Researcher: The surface this binder covers is one face of a helix, with neighbouring loops and a strand, on a DUF930 domain-containing protein from Hyphomicrobiales. The design is a 63-residue minibinder.

The target sequence is: MEPNTRLEQICDFEAMKRIKQDTGKFADRAKSDITVRPQHKGHTLTVNGGAFRADGRWFELSFVCKGTPDHLHVTAFKYKIGKQIPQTKWSELGLWR

The starting design is: QSSIEIYRYIYRKMVLDAYPKSREALEKVLKYFKKRAEKYKGIDRELYNLVKFYIHLVEILLD

Modelled complex:
């Protein structure tokens, strides 16, 4: 698996874990490229145009995620949950129920 | 030859469907992946590596 793709996946799953820990919500879908593509610098992934789905609702998501050089473990992680995305915007953002 | 992209979709879907149900549902998915890993070991390197990675991803959620 491509190393940047590997980092994206471990960071997405770390986000899902942290969201559950902090809010009790189970993120059961995630997209990291809704408006802005993920930015890779070395072993750090920055996502500013992300979203996750929980309980049939979509929320904006941003995070900064650092991994080990092999991109298998997360060493630092910070995130923000933004606004709930109204259903009228889902189609244009590639989101669905 | 198996299509690696089809298995990526299937494995991701299995995890994301199980995650909101219960810890036990996710642990069953983990057991299934471990059995698949043993099946592919020495037979299909790409599928072995894929399912080992999904074992790792599930363990993040179970931690």
């Amino acid at each position: 698996m491509e190393p940047n793709t590997r980092l994206e996946q471990i960071c997405d799953f770390e986000a899902m874990k942290r969201i559950k820990q902090d809010t009790g919500k189970f993120a059961d879908r995630a997209k990291s490229d809704i408006t802005v593509r993920p930015q890779h610098k070395g072993h750090t992934l920055t996502v500013n145009g992300g979203a996750f789905r929980a309980d049939g609702r979509w929320f904006e998501l941003s995070f900064v995620c650092k991994g080990t050089p092999d991109h298998l473990h997360v060493t630092a992680f910070k995130y923000k949950i933004g606004k709930q995305i109204p259903q009228t915007k889902w189609s244009e953002l590639g989101l669905w129920r | 030859q198996s299509s690696i992209e089809i298995y990526r979709y299937i494995y991701r879907k299995m995890v994301l469907d199980a995650y909101p149900k219960s810890r036990e549902a996710l642990e069953k998915v983990l057991k299934y992946f471990k059995k698949r890993a043993e099946k592919y070991k020495g037979i299909d390197r790409e599928l072995y590596n894929l399912v080992k990675f999904y074992i790792h991803l599930v363990e993040i959620l179970l931690d």

How do they meet?

Modeller: All the structures and outcomes here are computed rather than measured, so real binding may differ. The binder's third helix lays Phe53, Leu57, Ile60 and Leu61 along a largely hydrophobic strip around target Ile10, Phe13 and Met16. From its first helix, Val15 touches target Phe13, Leu16 meets Met16 and Asp28, and Tyr19 and Pro20 reach Phe26 in a target loop. Each variant is compared with the template, meaning the best design so far.

Researcher: Is the L57S variant likely to gain or lose affinity?

Modeller: It is predicted to lose affinity. Binder Leu57 rests against target Gln9, Ile10 and Phe13, whereas the small, polar serine reaches only Phe13. New contacts elsewhere, including a salt bridge from binder Asp17 to target Arg29, apparently cannot repay the lost packing.

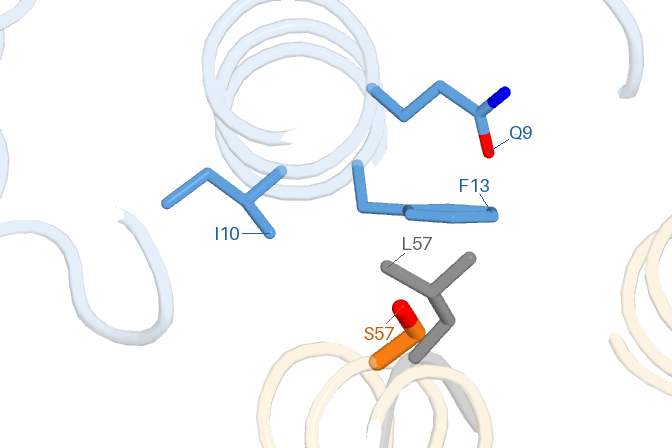
L57S beside target Gln9, Ile10 and Phe13, with the old side chain gray, the new one orange and target residues blue. The close-ups each come from a single predicted structure, whose polar contacts are dashed; a bond that most other predictions lack is treated as absent in the text.

Researcher: Is the binder improved by L57I?

Modeller: It appears not; predicted binding is far worse. Isoleucine keeps target Ile10 and Phe13 but loses Gln9. Binder Ile60 also leaves Phe13, and binder Tyr19 loses its hydrogen bond to the backbone of target Met16. Since size and hydrophobicity are preserved, the trouble may be shape: isoleucine branches closer to the backbone.

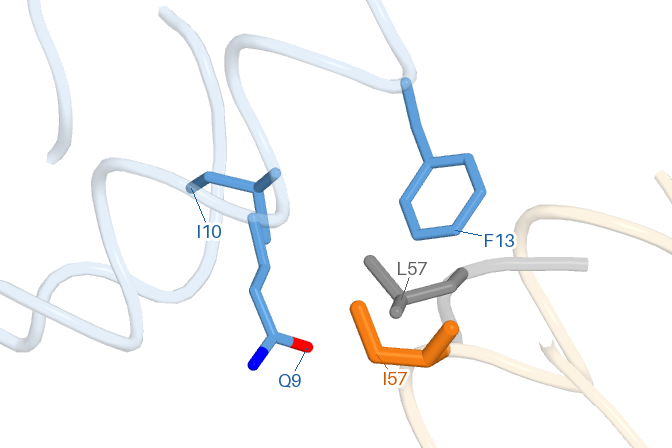
L57I with target Gln9, Ile10 and Phe13.

Researcher: Does R8K bring about stronger binding than the template's?

Modeller: No, modelled binding weakens. Arg8, in the binder's first helix, only grazes target Met1, and lysine makes no lasting contact. Binder Tyr19 loses its hydrogen bond and its contact with target Phe26, while binder Leu61 leaves target Met16. Those losses may matter, but how this mutation produces them is unclear.

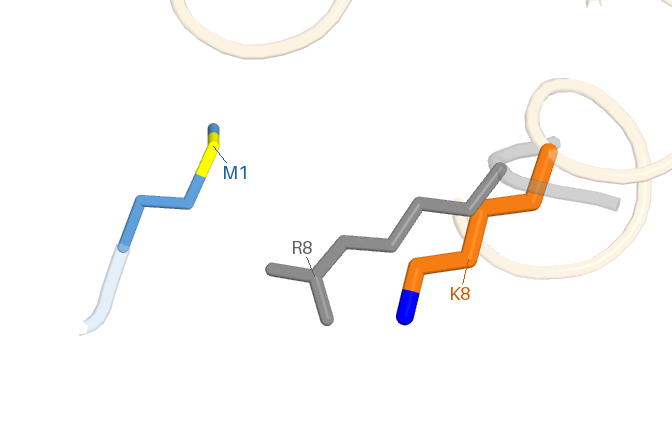
R8K with target Met1.

Researcher: Should the L57E variant bind worse than the template?

Modeller: Yes, it is expected to bind far worse. The binder can no longer be placed reliably, so there are no new contacts to read. Plausibly, a carboxylate is costly to bury where leucine lies against target Ile10 and Phe13.

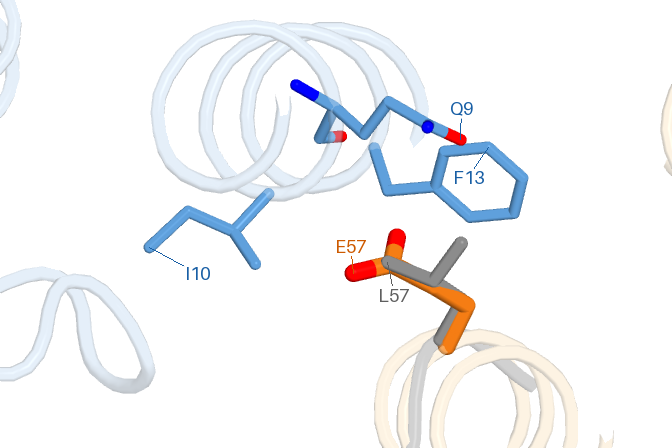
L57E laid onto the template's pose, with target Gln9, Ile10 and Phe13.

Researcher: If the template acquires L61W, which way does binding move?

Modeller: Steeply downward, by prediction. Leu61, near the end of the binder's third helix, fits against target Phe13, Met16 and Lys17. With tryptophan, no dependable arrangement of the complex emerges. Its double ring may be too bulky for that space.

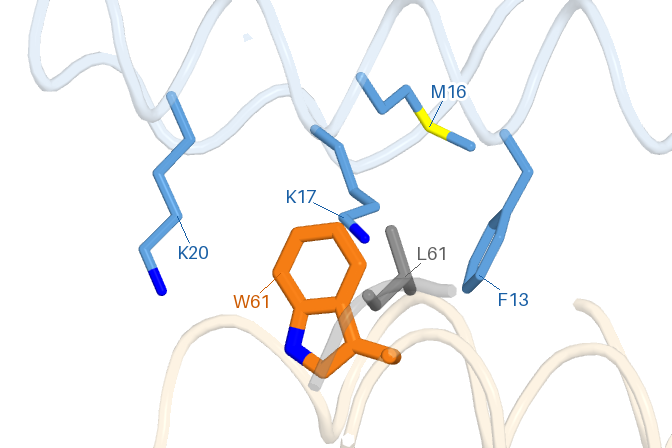
L61W with target Phe13, Met16, Lys17 and Lys20.

Researcher: Would you expect P20I to gain or lose affinity?

Modeller: A large loss is predicted. Binder Pro20 touches target Phe26, and so does isoleucine, but target Met16 loses both its hydrogen bond from binder Tyr19 and its packing with binder Leu61. Proline restricts the backbone, so it may shape this part of the first helix in a way that positions its neighbours.

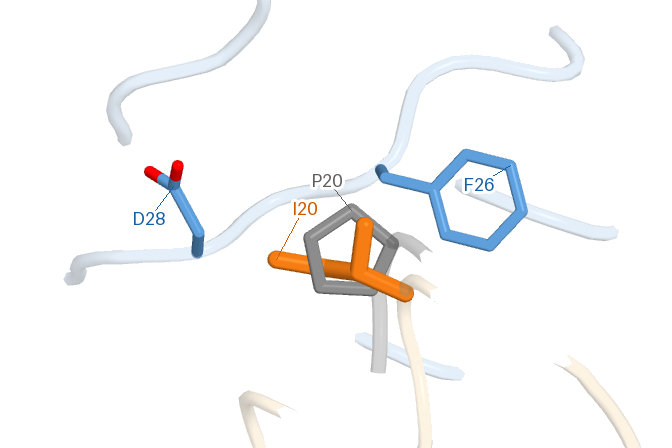
P20I with target Phe26 and Asp28.

Researcher: Does L57Q improve the binder?

Modeller: It appears not; computed binding worsens greatly. Leucine's contacts with target Gln9, Ile10 and Phe13 give way to an uncertain placement of the whole binder. Glutamine is neutral, which suggests that a polar group suits this spot poorly even without a charge.

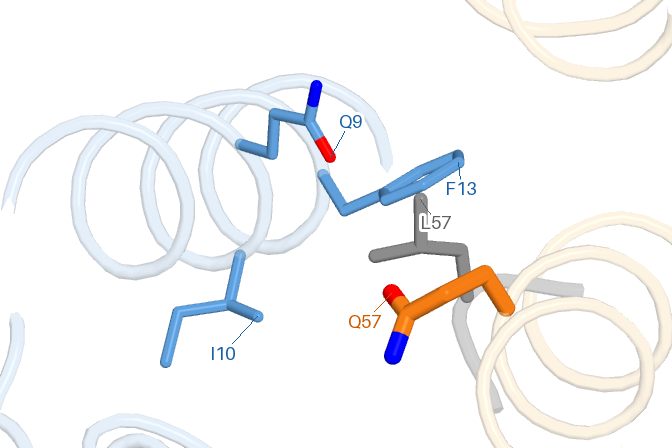
L57Q with target Gln9, Ile10 and Phe13.

Researcher: Does Y19W give stronger binding than the template?

Modeller: Yes, stronger binding is predicted, and Y19W joins the template. Binder Tyr19 lies against target Met16 and Phe26 and hydrogen bonds to the Met16 backbone. Tryptophan keeps both packing partners, adds target Lys20, and bonds instead to the backbone of target Ala27. Its broader ring may better span the gap between helix and loop while still offering a hydrogen bond donor.

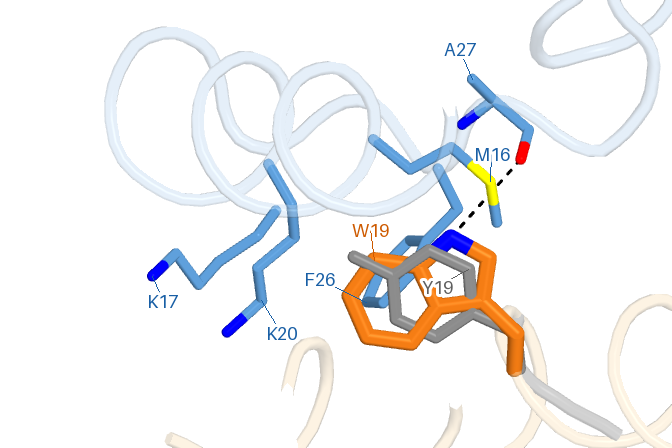
Y19W with target Met16, Lys20, Phe26 and Ala27.

Researcher: In deciding what to keep, should we expect Y54E to bind worse than this template?

Modeller: No, it is predicted to bind better, so Y54E is carried forward with Y19W. Tyr54, in the binder's third helix, hydrogen bonds to target Gln9 in the starting design but only brushes it in the template. Glutamate has no steady partner on the target.

Meanwhile binder Arg12 gains a hydrogen bond to Gln9 and packs against target Phe13, although binder Phe53 leaves target Leu72 and binder Leu57 leaves Gln9. The benefit seems indirect: removing the ring or adding a negative charge may help Arg12 settle there.

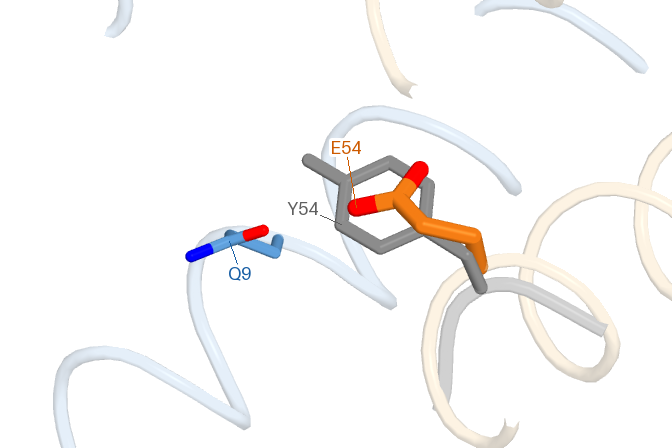
Y54E with target Gln9.

Researcher: Suppose the template takes on F53H. Where does binding go?

Modeller: Probably nowhere; the prediction stays about level, and the template keeps Phe53. That ring covers target Met1, Arg6, Gln9 and Ile10. Histidine packs only against Met1 but hydrogen bonds to Gln9, which binder Leu57 also touches again. These gains may offset the lost coverage.

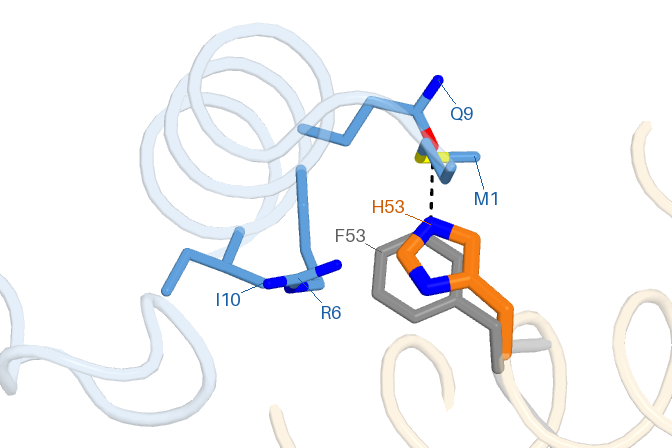
F53H with target Met1, Arg6, Gln9 and Ile10.

Researcher: Is affinity likely to rise or fall with H56W?

Modeller: It is predicted to fall sharply. His56, in the binder's third helix, hydrogen bonds to the backbone of Leu72 in a target loop. Tryptophan merely leans on that residue, and the binder shifts position. This spot seems to favor a compact polar ring over a larger one.

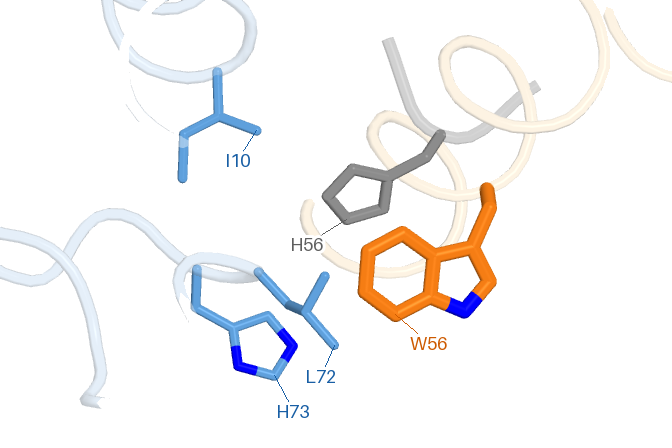
H56W with target Ile10, Leu72 and His73.

Researcher: Is the design improved by L57V?

Modeller: It appears not; modelled binding worsens. In this template binder Leu57 touches target Ile10 and Phe13, while the shorter valine reaches only Phe13. Binder Leu61 also loses target Met16 and Lys17. Taken with the other mutations at position 57, this suggests that leucine's reach and shape matter alongside its hydrophobicity.

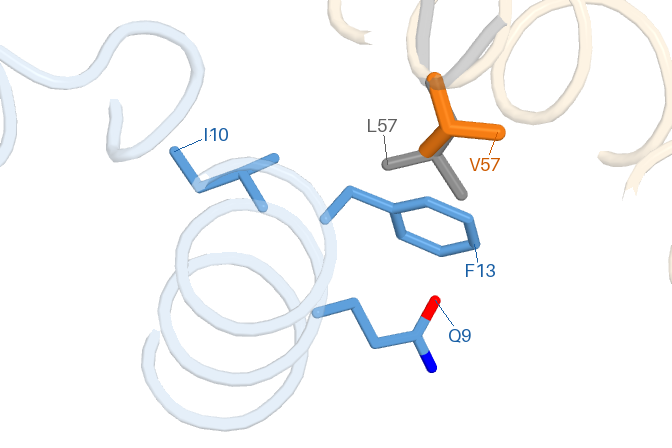
L57V with target Gln9, Ile10 and Phe13.

Researcher: Does L61G lead to tighter binding than the template's?

Modeller: No, predicted binding weakens greatly. Glycine has no side chain to replace leucine's contacts with target Phe13, Met16 and Lys17. The binder moves, and its Trp19 loses target Lys20, Phe26 and the bond to Ala27. Leu61 may therefore help seat both helices, though glycine's flexibility could also loosen its own helix.

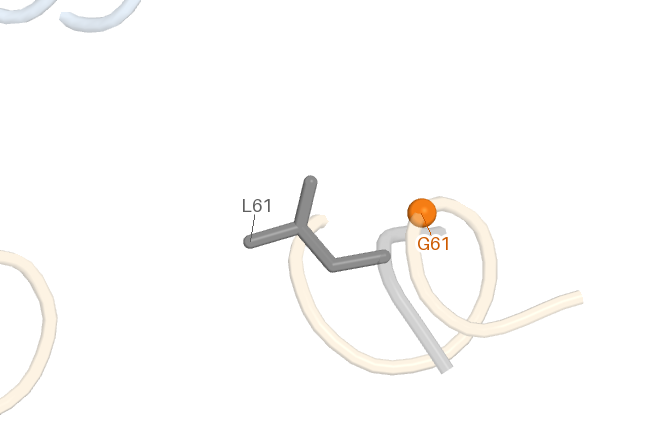
L61G with the template binder laid onto the variant's pose, and no target residue near enough to draw.

Researcher: Should R12K bind the target less well than the template does?

Modeller: No, it is expected to bind about as well, and Arg12 stays. From the binder's first helix, lysine likewise hydrogen bonds to target Gln9 and lies against Phe13. Binder Leu16 picks up target Asp28 and binder Leu57 picks up Gln9, without evident benefit. Either long side chain with a positive tip seems to serve.

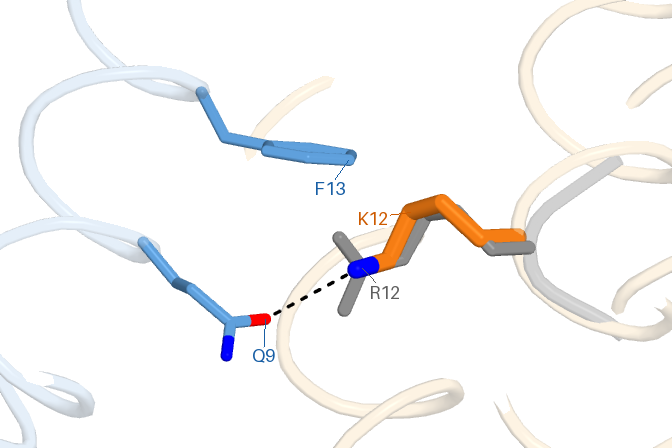
R12K with target Gln9 and Phe13.

Researcher: With I60E in the template, which direction would binding take?

Modeller: Far downward, according to the prediction. Ile60, in the binder's third helix, covers target Ile10 and Phe13, and the glutamate variant finds no trustworthy placement. As at position 57, a charge probably sits badly against these nonpolar side chains.

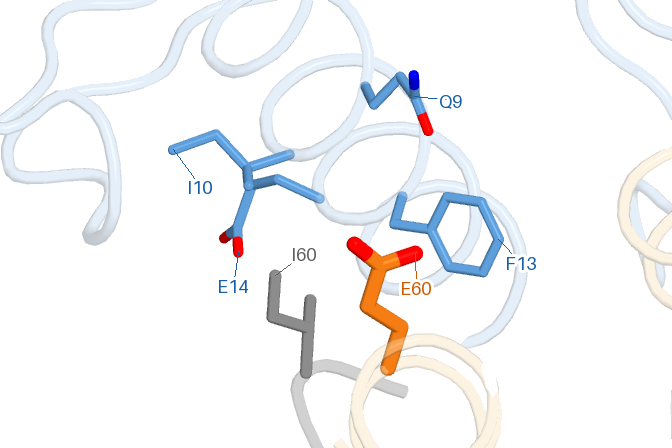
I60E laid onto the template's pose, with target Gln9, Ile10, Phe13 and Glu14.

Researcher: Does I60Y stand to gain or lose affinity?

Modeller: It is expected to lose affinity. Tyrosine keeps target Phe13 and reaches Glu14 and Lys17, with a hydrogen bond to Glu14 and a backbone hydrogen bond to Lys17. Binder Phe53 and His56 also gain packing against target Leu72. However, position 60 gives up target Ile10, and binder Leu61 loses Lys17. The added contacts seem to be worth less than isoleucine's close fit.

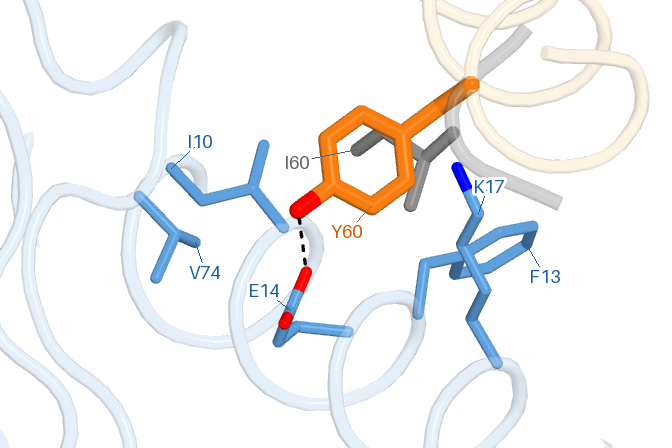
I60Y with target Ile10, Phe13, Glu14 and Lys17.

Researcher: Is the binder improved by W19Y?

Modeller: It appears not; predicted binding is about unchanged, so the template keeps Trp19. The restored tyrosine touches target Met16, Lys20 and Phe26 just as tryptophan does, and its hydrogen bond returns from the Ala27 backbone to that of Met16. Tryptophan's earlier advantage is thus not evident with binder Glu54 present, perhaps because tyrosine now reaches Lys20 too.

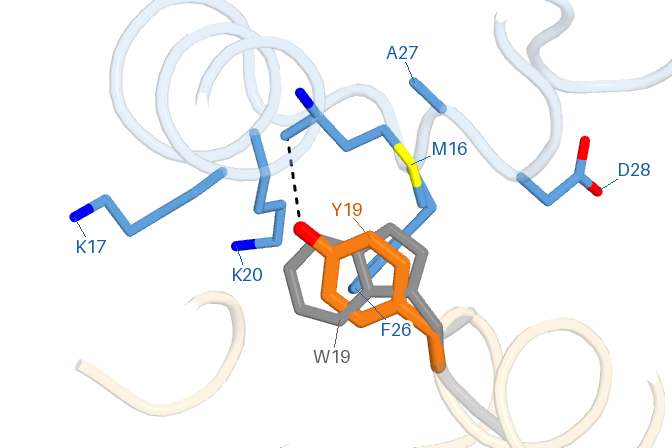
W19Y with target Met16, Lys20, Phe26 and Ala27.

Researcher: Which design comes out best overall?

Modeller: Y19W/Y54E, which is predicted to bind far better than the starting design and has a confidently modelled interface.

Its sequence is: QSSIEIYRYIYRKMVLDAWPKSREALEKVLKYFKKRAEKYKGIDRELYNLVKFEIHLVEILLD

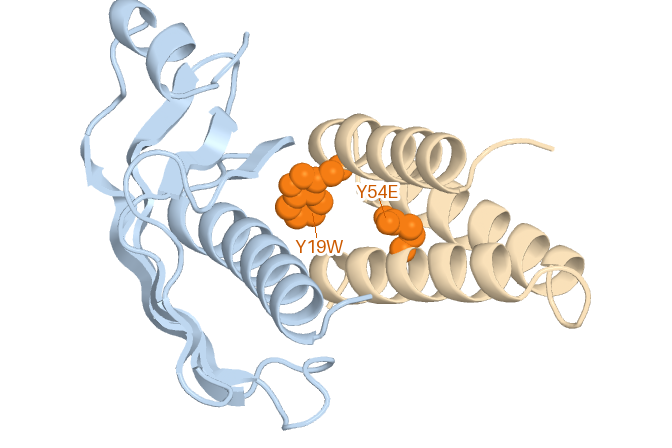
The whole final complex, with the target pale blue, the binder pale orange and the Y19W/Y54E side chains as orange spheres.

Researcher: What does this target want from a binder?

Modeller: The predictions favor closely fitted aliphatic side chains over target Ile10, Phe13 and Met16, supplied by binder Leu57, Ile60 and Leu61. Beside them, they favor an aromatic hydrogen bond donor at binder position 19, tryptophan or, alongside Glu54, tyrosine. Glutamate is preferred to tyrosine at 54, possibly because it lets arginine or lysine at 12 engage target Gln9 and Phe13. Binder position 53 accepts phenylalanine or histidine. Binder Val15, Leu16 and Asp63, which forms a salt bridge with target Lys17, also make contact, but no variant tests them.

The predictions argue against polar, shorter or differently branched replacements for binder Leu57, glutamate or tyrosine at 60, and either tryptophan's bulk or glycine's gap at 61. They also favor keeping binder His56 with its bond to the target backbone, Pro20 beside target Phe26, and Arg8, even though it scarcely meets the target.